# Substitutions at a nanobody interface with bacterial phospholipase D

The nanobody covered a patch of bacterial phospholipase D formed by helices and their adjoining loops, where aromatic side chains lay among polar and charged ones. All structures and binding effects described here were computed estimates, and none was tested by experiment.

Target sequence: MKFCLSALIVCFWLFYPGAIQAYDIGLHDTPVSVYFSPRGGAQQAIVDAIGQAKKTLYVQAYSFTSAPIAKALVDASRRGVKVEALLDKSQRKATYTGATFLKNEGIPVWIDDKHAIAHNKVMIIDGVIVVTGSFNFTKAAEEKNAENLLIIRDPGLAKLYMDNWDRHREHSEEY

Starting nanobody sequence: DVQLVESGGGLVQPGGSLRLSCAASESTFGDYAMAWYRQGPGEQRELVAVIFISGNILYADSVKGRFTISRDNAKNMVYLLMSNLRPEDTAVYYCNRIFDDPWGQGTQVTVSS

Here is the predicted structure of the unmutated complex.
Amino acid sequence: MKFCLSALIVCFWLFYPGAIQAYDIGLHDTPVSVYFSPRGGAQQAIVDAIGQAKKTLYVQAYSFTSAPIAKALVDASRRGVKVEALLDKSQRKATYTGATFLKNEGIPVWIDDKHAIAHNKVMIIDGVIVVTGSFNFTKAAEEKNAENLLIIRDPGLAKLYMDNWDRHREHSEEY
Amino acid sequence: DVQLVESGGGLVQPGGSLRLSCAASESTFGDYAMAWYRQGPGEQRELVAVIFISGNILYADSVKGRFTISRDNAKNMVYLLMSNLRPEDTAVYYCNRIFDDPWGQGTQVTVSS
């Protein structure tokens, strides 16, 4: 009977699986571009990535005041790219914000007010490109701040980011 | 860099009208949303009106119904028609692309009390 008690103790440890889980993926021959601000070219790289968009472009952003990036998004929408934005609640109350700009340029905007801060700086392009890092879509992020930006071409990663965008969109309100 | 020249300011009595003009040196100016801003004595700069690339227009609540923004993209011009002016409208008026720092000299509007 001593061996059954030892087996039960082991089973007890094995039956407690409530851990937080990462979304682990492997990247194989994945093109990645890396930019560092100040004046490392991240803003132009974002503009160029938007300029090559063919089908879809989803934005998830905290701060959005870069005129070149803003123009690139409007130009993409005019080409027939499906452009949609999910923005932080701080964009609702200011006299003029990135949400106001995007809406008045005909781009659908949702406000995520379910968090202390919706602090992503993300674009998902054509279901294959992920833009991410610390770089708010602002002139200051290019010219003054220490920032990092990655542009990653990987459909698997893009799907994970797109699923996250969809989850937050589901509890967001149209602007 | 885009050179911006604001003009059309001046001294006007309450209830009067002025038309402000903004001329850009570059032909690409029509590719952007354009705005008028103002800064009164001891005040922070505030947005007055926006004309978007789409043609949609936004006004600050303080000027809605009194001011009209328009643009002529062929001439790279943006205008602000100000009607029924009040002493509170006294400010230096600036134009620029939306989100850019508007750092021309501006044009002074003074509404006498």

Residues were numbered sequentially along each chain, without an antibody scheme. Each mutant was compared with the parent sequence, the best design at that point.

In the starting model, binder loop CDR1 met target Lys71 and Phe101, while CDR2 lay against Val74, Tyr96, Phe101, Asn104 and Glu105. From CDR3, binder Phe99 rested among target Thr65, Ala70, Thr97, Gly98 and Phe101.

## CDR loops around target Phe101 and Glu105

The mutant I53T+F99W was predicted to stabilize the complex greatly and became the parent sequence. Binder Thr53 gave up the isoleucine's packing against target Val74, but kept the backbone hydrogen bond to target Glu105 and added another through its hydroxyl. The larger ring of binder Trp99 retained the phenylalanine's partners and also reached target Ala67 and Tyr96. Elsewhere, binder Asp101 gained a salt bridge to target Lys139, and CDR1 lost some packing. Either substitution could have supplied the benefit.

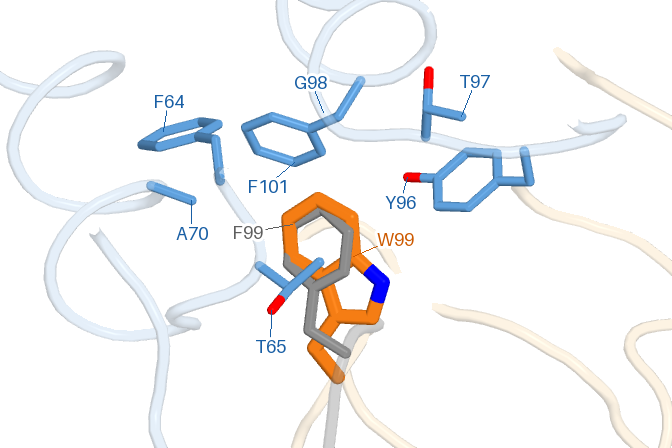
Binder F99W is shown among target Thr65, Ala70, Tyr96 and Phe101, with the old side chain gray, the new one orange and target residues blue. The close-ups each come from a single predicted structure, whose polar contacts are dashed; the text follows the consensus of the predictions, so the two can differ.

Y32L+F52M+N56Q ranked far lower. In the parent sequence, binder Tyr32 lay against target Lys71, binder Phe52 against target Tyr96, Phe101, Asn104 and Glu105, and binder Asn56 hydrogen-bonded to the backbone of target Asn104. The mutant could not be placed reliably, so any cost of removing the rings or lengthening the amide remained conjecture.

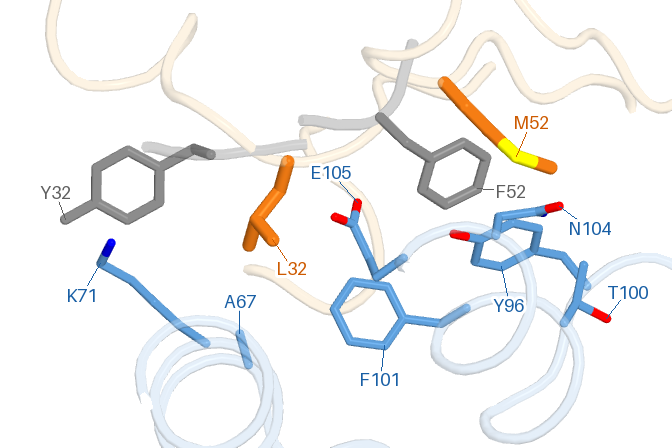
Binder F52M and Y32L are shown with target Lys71, Tyr96, Phe101, Asn104 and Glu105.

For L58F+W99F, the prediction was a strongly destabilized complex. The substitutions enlarged binder Leu58, which had touched target Tyr96, and shrank the CDR3 ring that met the same tyrosine. No dependable binding geometry emerged to show which mattered more.

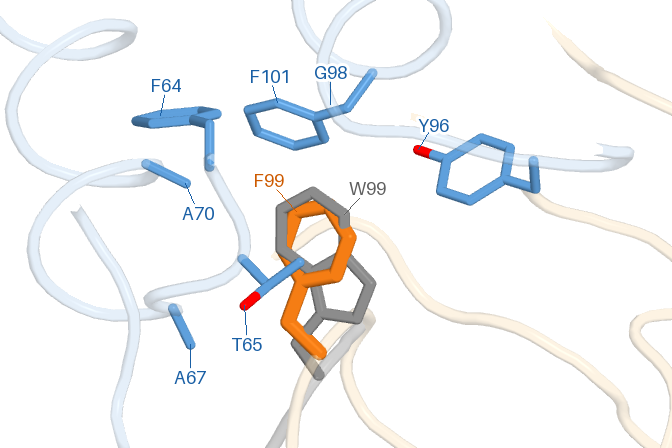
Binder W99F is shown beside target Thr65, Ala67, Ala70, Tyr96 and Phe101.

F52N alone ranked far below the parent sequence. Binder Asn52 hydrogen-bonded to target Glu105 and the Asn104 backbone, but lost the ring's packing against target Tyr96 and Phe101. Binder Thr53 also lost its backbone bond to target Glu105, and binder Ser54 its bond to target Asn104. The amide may have competed with its neighbors for these partners, a cost that new polar contacts to target Arg78 and Lys139 apparently did not repay.

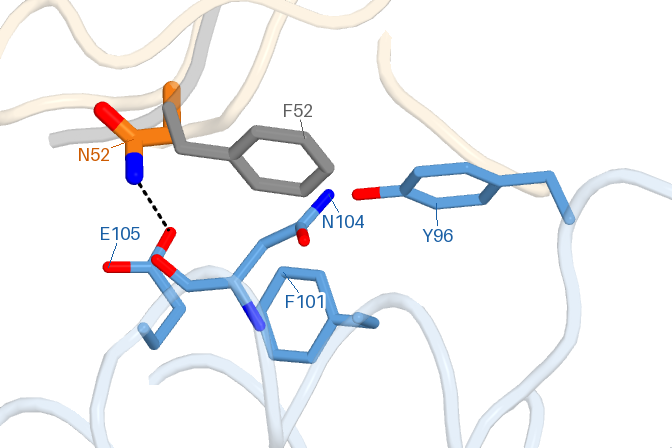
Binder F52N is shown with target Tyr96, Phe101, Asn104 and Glu105.

A33L was predicted to destabilize the complex severely. Binder Ala33 had only grazed target Phe101 and Glu105, and the leucine mutant gave no trustworthy arrangement. That light contact probably did not signal enough free space for a branched side chain.

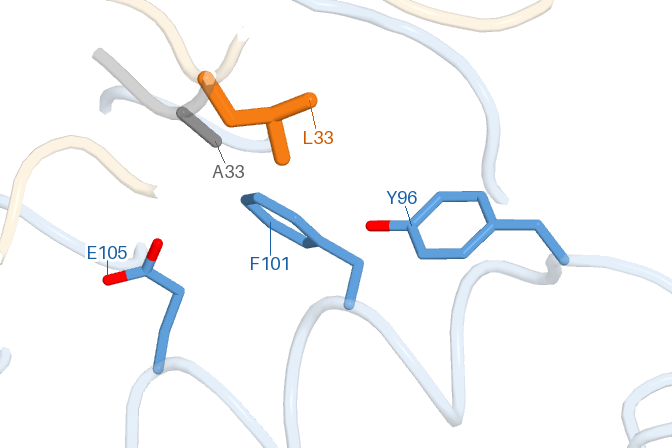
Binder A33L is shown near target Tyr96, Phe101 and Glu105.

S54T+I57L+D100A ranked higher, and all three substitutions were carried forward. Binder Thr54 kept the serine's hydrogen bond to the target Asn104 backbone and exchanged a backbone bond to target Glu105 for packing. Binder Leu57 and Ala100, at positions previously without steady contacts, brushed target Asn104 and Ala67 respectively, while binder Leu58 gained contact with target Thr100. A snugger fit was a plausible cause, although no substitution was isolated.

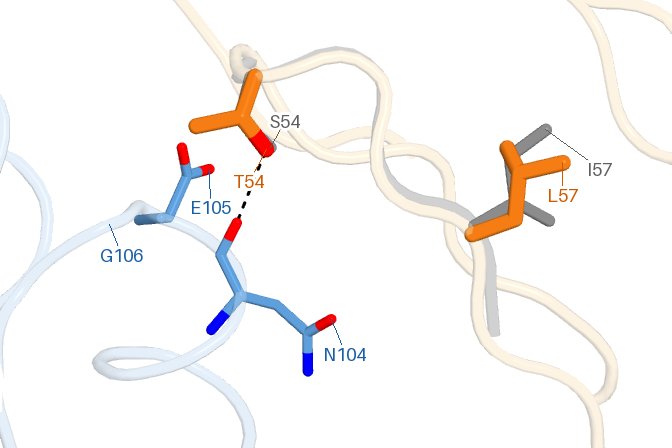
Binder S54T and I57L are shown alongside target Asn104, Glu105 and Gly106.

F52Y+T53H+T54Q ranked much lower. It added a hydroxyl to the binder ring beside target Phe101 and replaced both threonines that bonded to target Asn104 and Glu105. The larger side chains may have crowded this turn, but the modeled complex was too uncertain to confirm that.

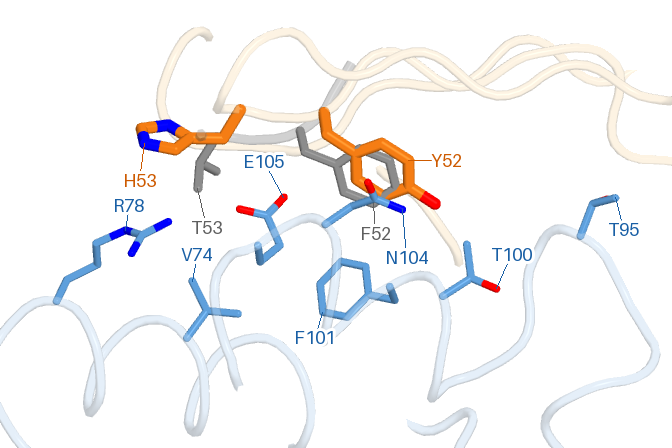
Binder F52Y and T53H are shown with target Val74, Arg78, Phe101, Asn104 and Glu105.

## The target loop around Tyr96 and the neighboring helices

D31T+L58F was predicted to destabilize the complex. Binder Thr31 remained at the fringe of target Lys71, like the aspartate, and also skimmed target Arg78. Binder Phe58 met target Tyr96 and Thr100, as the leucine had. These similar contacts left the decline unexplained, though the loss of negative charge near basic residues or the added bulk could have contributed.

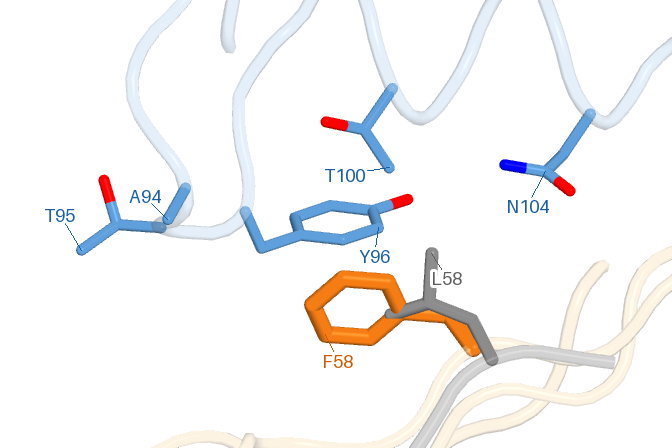
Binder L58F is shown beside target Thr95, Tyr96, Thr100 and Asn104.

The single substitution L58Y ranked lower. Binder Tyr58 preserved the packing against target Tyr96 and Thr100 and added a hydrogen bond to the target Thr95 backbone. The contacts offered no reason for the loss; the ring was perhaps hard to accommodate in this parent sequence.

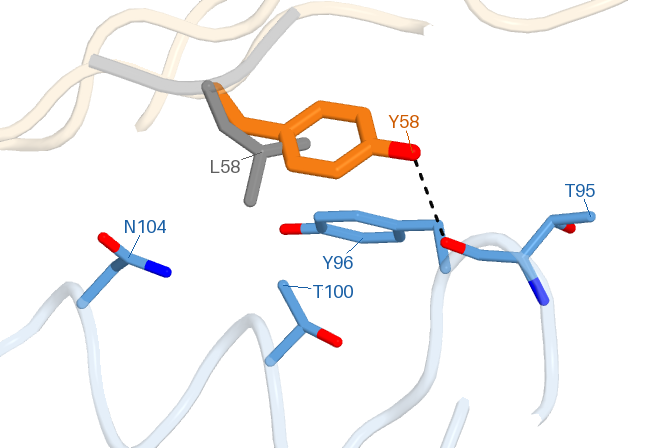
Binder L58Y is shown with target Thr95, Tyr96, Thr100 and Asn104.

A large destabilization was predicted for F52S+T53D+W99Y. The mutant had no well-defined position on the target. It removed the binder ring at position 52 and altered that at 99, both formerly against target Phe101. Binder Asp53 also put a carboxylate where threonine had bonded to target Glu105, making charge repulsion one possible cause.

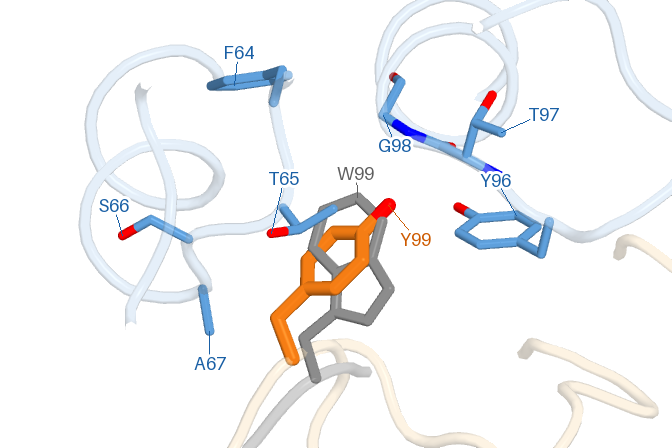
Binder W99Y is shown among target Phe64, Thr65, Ala67, Tyr96 and Gly98.

F29V+W99F+A100D ranked about level with the parent sequence, which was retained. Binder position 29 made no steady target contact in either form, and position 100 still only brushed target Ala67. Binder Phe99 lost the tryptophan's contacts with target Thr97 and Gly98, kept Thr65, Ala67, Ala70 and Phe101, and gained Tyr96. A smaller aromatic ring therefore seemed adequate, at least in this combination.

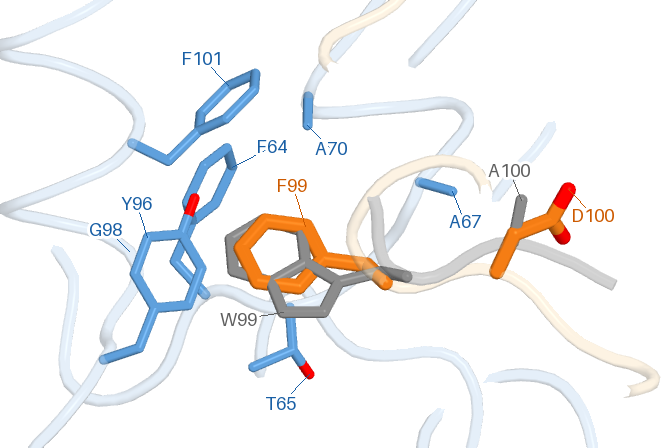
Binder W99F and A100D are shown with target Thr65, Ala67, Ala70, Tyr96 and Phe101.

Y32F+T53R+L57V fell far down the ranking. The replaced binder residues had contacted target Lys71, Glu105 and, faintly, Asn104, respectively, and their successors could not be located with confidence. Arginine might in principle have paired with the target glutamate, but it may have been too long for the threonine's site. The other substitutions could also have been responsible.

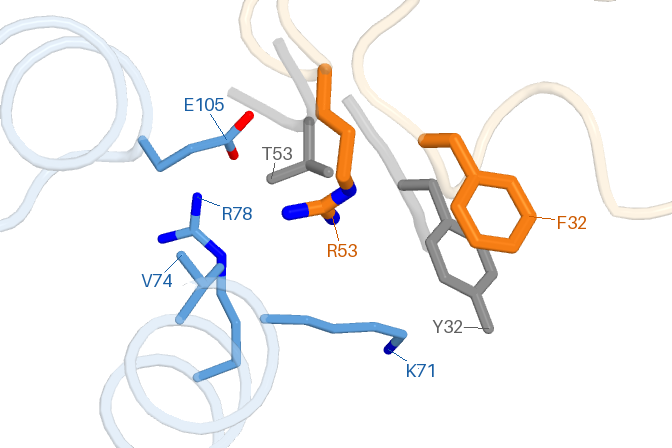
Binder T53R and Y32F are shown near target Lys71, Val74, Arg78 and Glu105.

## The CDR2 face and the CDR1 rim

F52A was predicted to stabilize the complex and entered the parent sequence. Binder Ala52 touched only target Asn104, whereas the ring had also met Phe101 and Glu105. Binder Ala33 now packed against target Phe101, and binder Leu58 lost contact with target Thr100. The ring was thus dispensable. A methyl group may have let neighboring residues settle without competing for hydrogen bonds, as asparagine seemed to do in an earlier parent sequence.

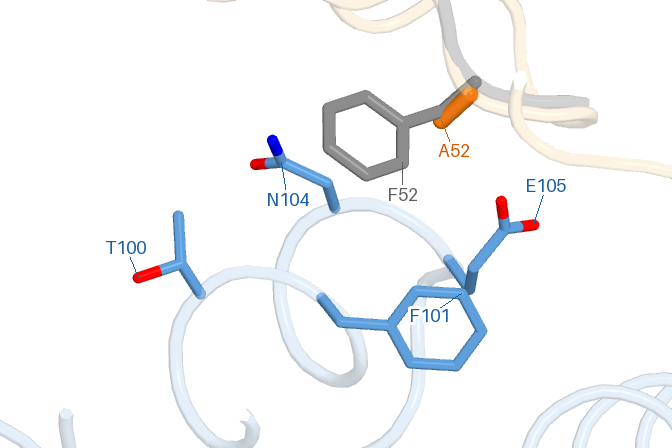
Binder F52A is shown with target Thr100, Phe101, Asn104 and Glu105.

L58Y, made in this parent sequence, ranked higher and was kept. Binder Leu58 had packed only against target Tyr96, and the tyrosine extended this to Thr95, without the hydrogen bond seen previously. The two parent sequences that received L58Y differed only by F52A, so the reversal depended on binder position 52. Removing one ring plausibly allowed the other to sit better.

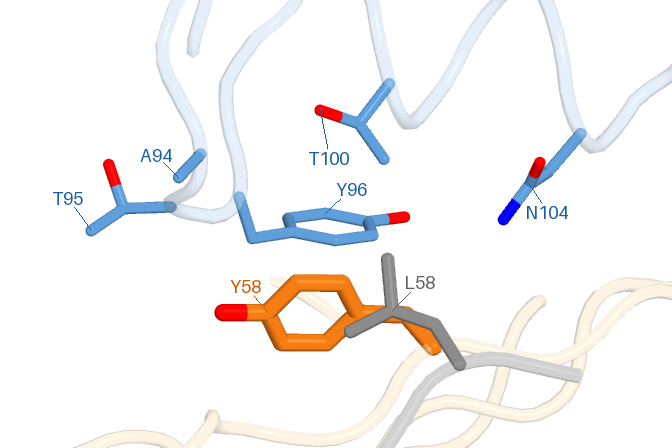
Binder L58Y is shown beside target Ala94, Thr95, Tyr96 and Thr100.

G30Q left the ranking essentially unchanged and was not adopted. Binder Gly30 had marginally touched target Arg78, and the glutamine found no lasting partner, consistent with a position at the edge of the interface.

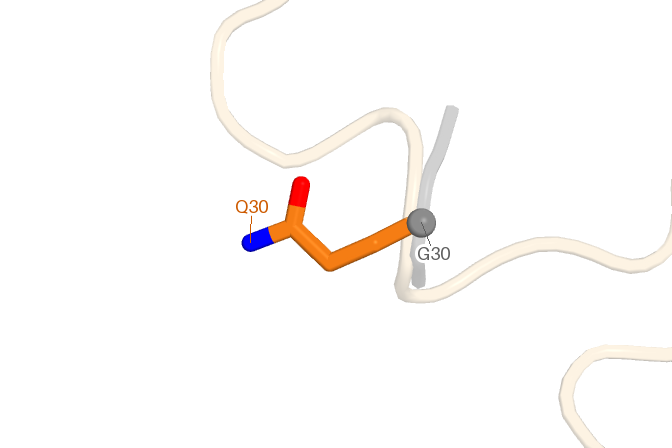
Binder G30Q is shown with no target residue close enough to be drawn.

## The interface as a whole

The best design carried F52A+T53 in place of the starting Phe52 and Ile53, its full set of substitutions being F52A+I53T+S54T+I57L+L58Y+F99W+D100A. It ranked far above the starting nanobody, and its interface was modeled with confidence.

Final nanobody sequence: DVQLVESGGGLVQPGGSLRLSCAASESTFGDYAMAWYRQGPGEQRELVAVIATTGNLYYADSVKGRFTISRDNAKNMVYLLMSNLRPEDTAVYYCNRIWADPWGQGTQVTVSS

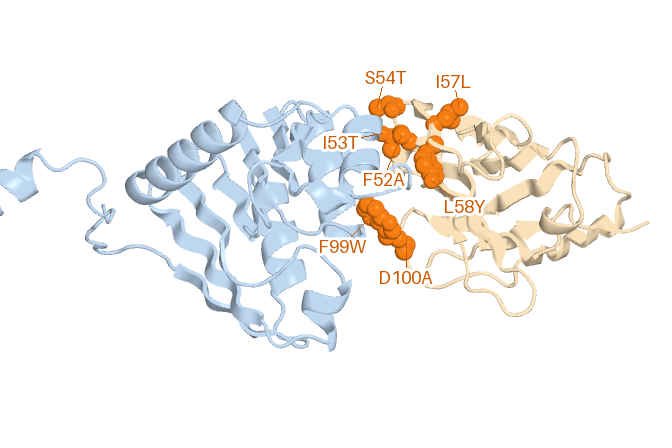
The final complex is shown with the target pale blue, the binder pale orange and the side chains that differ from the start as orange spheres.

The predictions favored an aromatic residue at binder position 99, against target Thr65, Ala70, Tyr96 and Phe101; tryptophan was retained, although phenylalanine served in one combination. They also favored compact polar residues in CDR2, with binder Thr53 bonding to target Glu105 and binder Thr54 and Asn56 to the target Asn104 backbone. Alanine suited binder positions 33 and 52, and tyrosine at 58 was preferred against target Thr95 and Tyr96 only once position 52 was small. Around this core, binder Leu47, Val50 and Ile98 lined target Tyr96, binder Tyr32 met target Lys71, and binder Asp31 and Asp101 formed salt bridges with target Arg78 and Lys139, respectively.

In the binder, the predictions disfavored leucine at 33, asparagine at 52, and an aromatic residue at 58 while Phe52 remained. Mutants with histidine, aspartate or arginine at 53 also ranked much lower, though each carried other substitutions. An added hydrogen bond did not by itself raise the ranking, and its value appeared to depend on how the side chain fitted among its neighbors.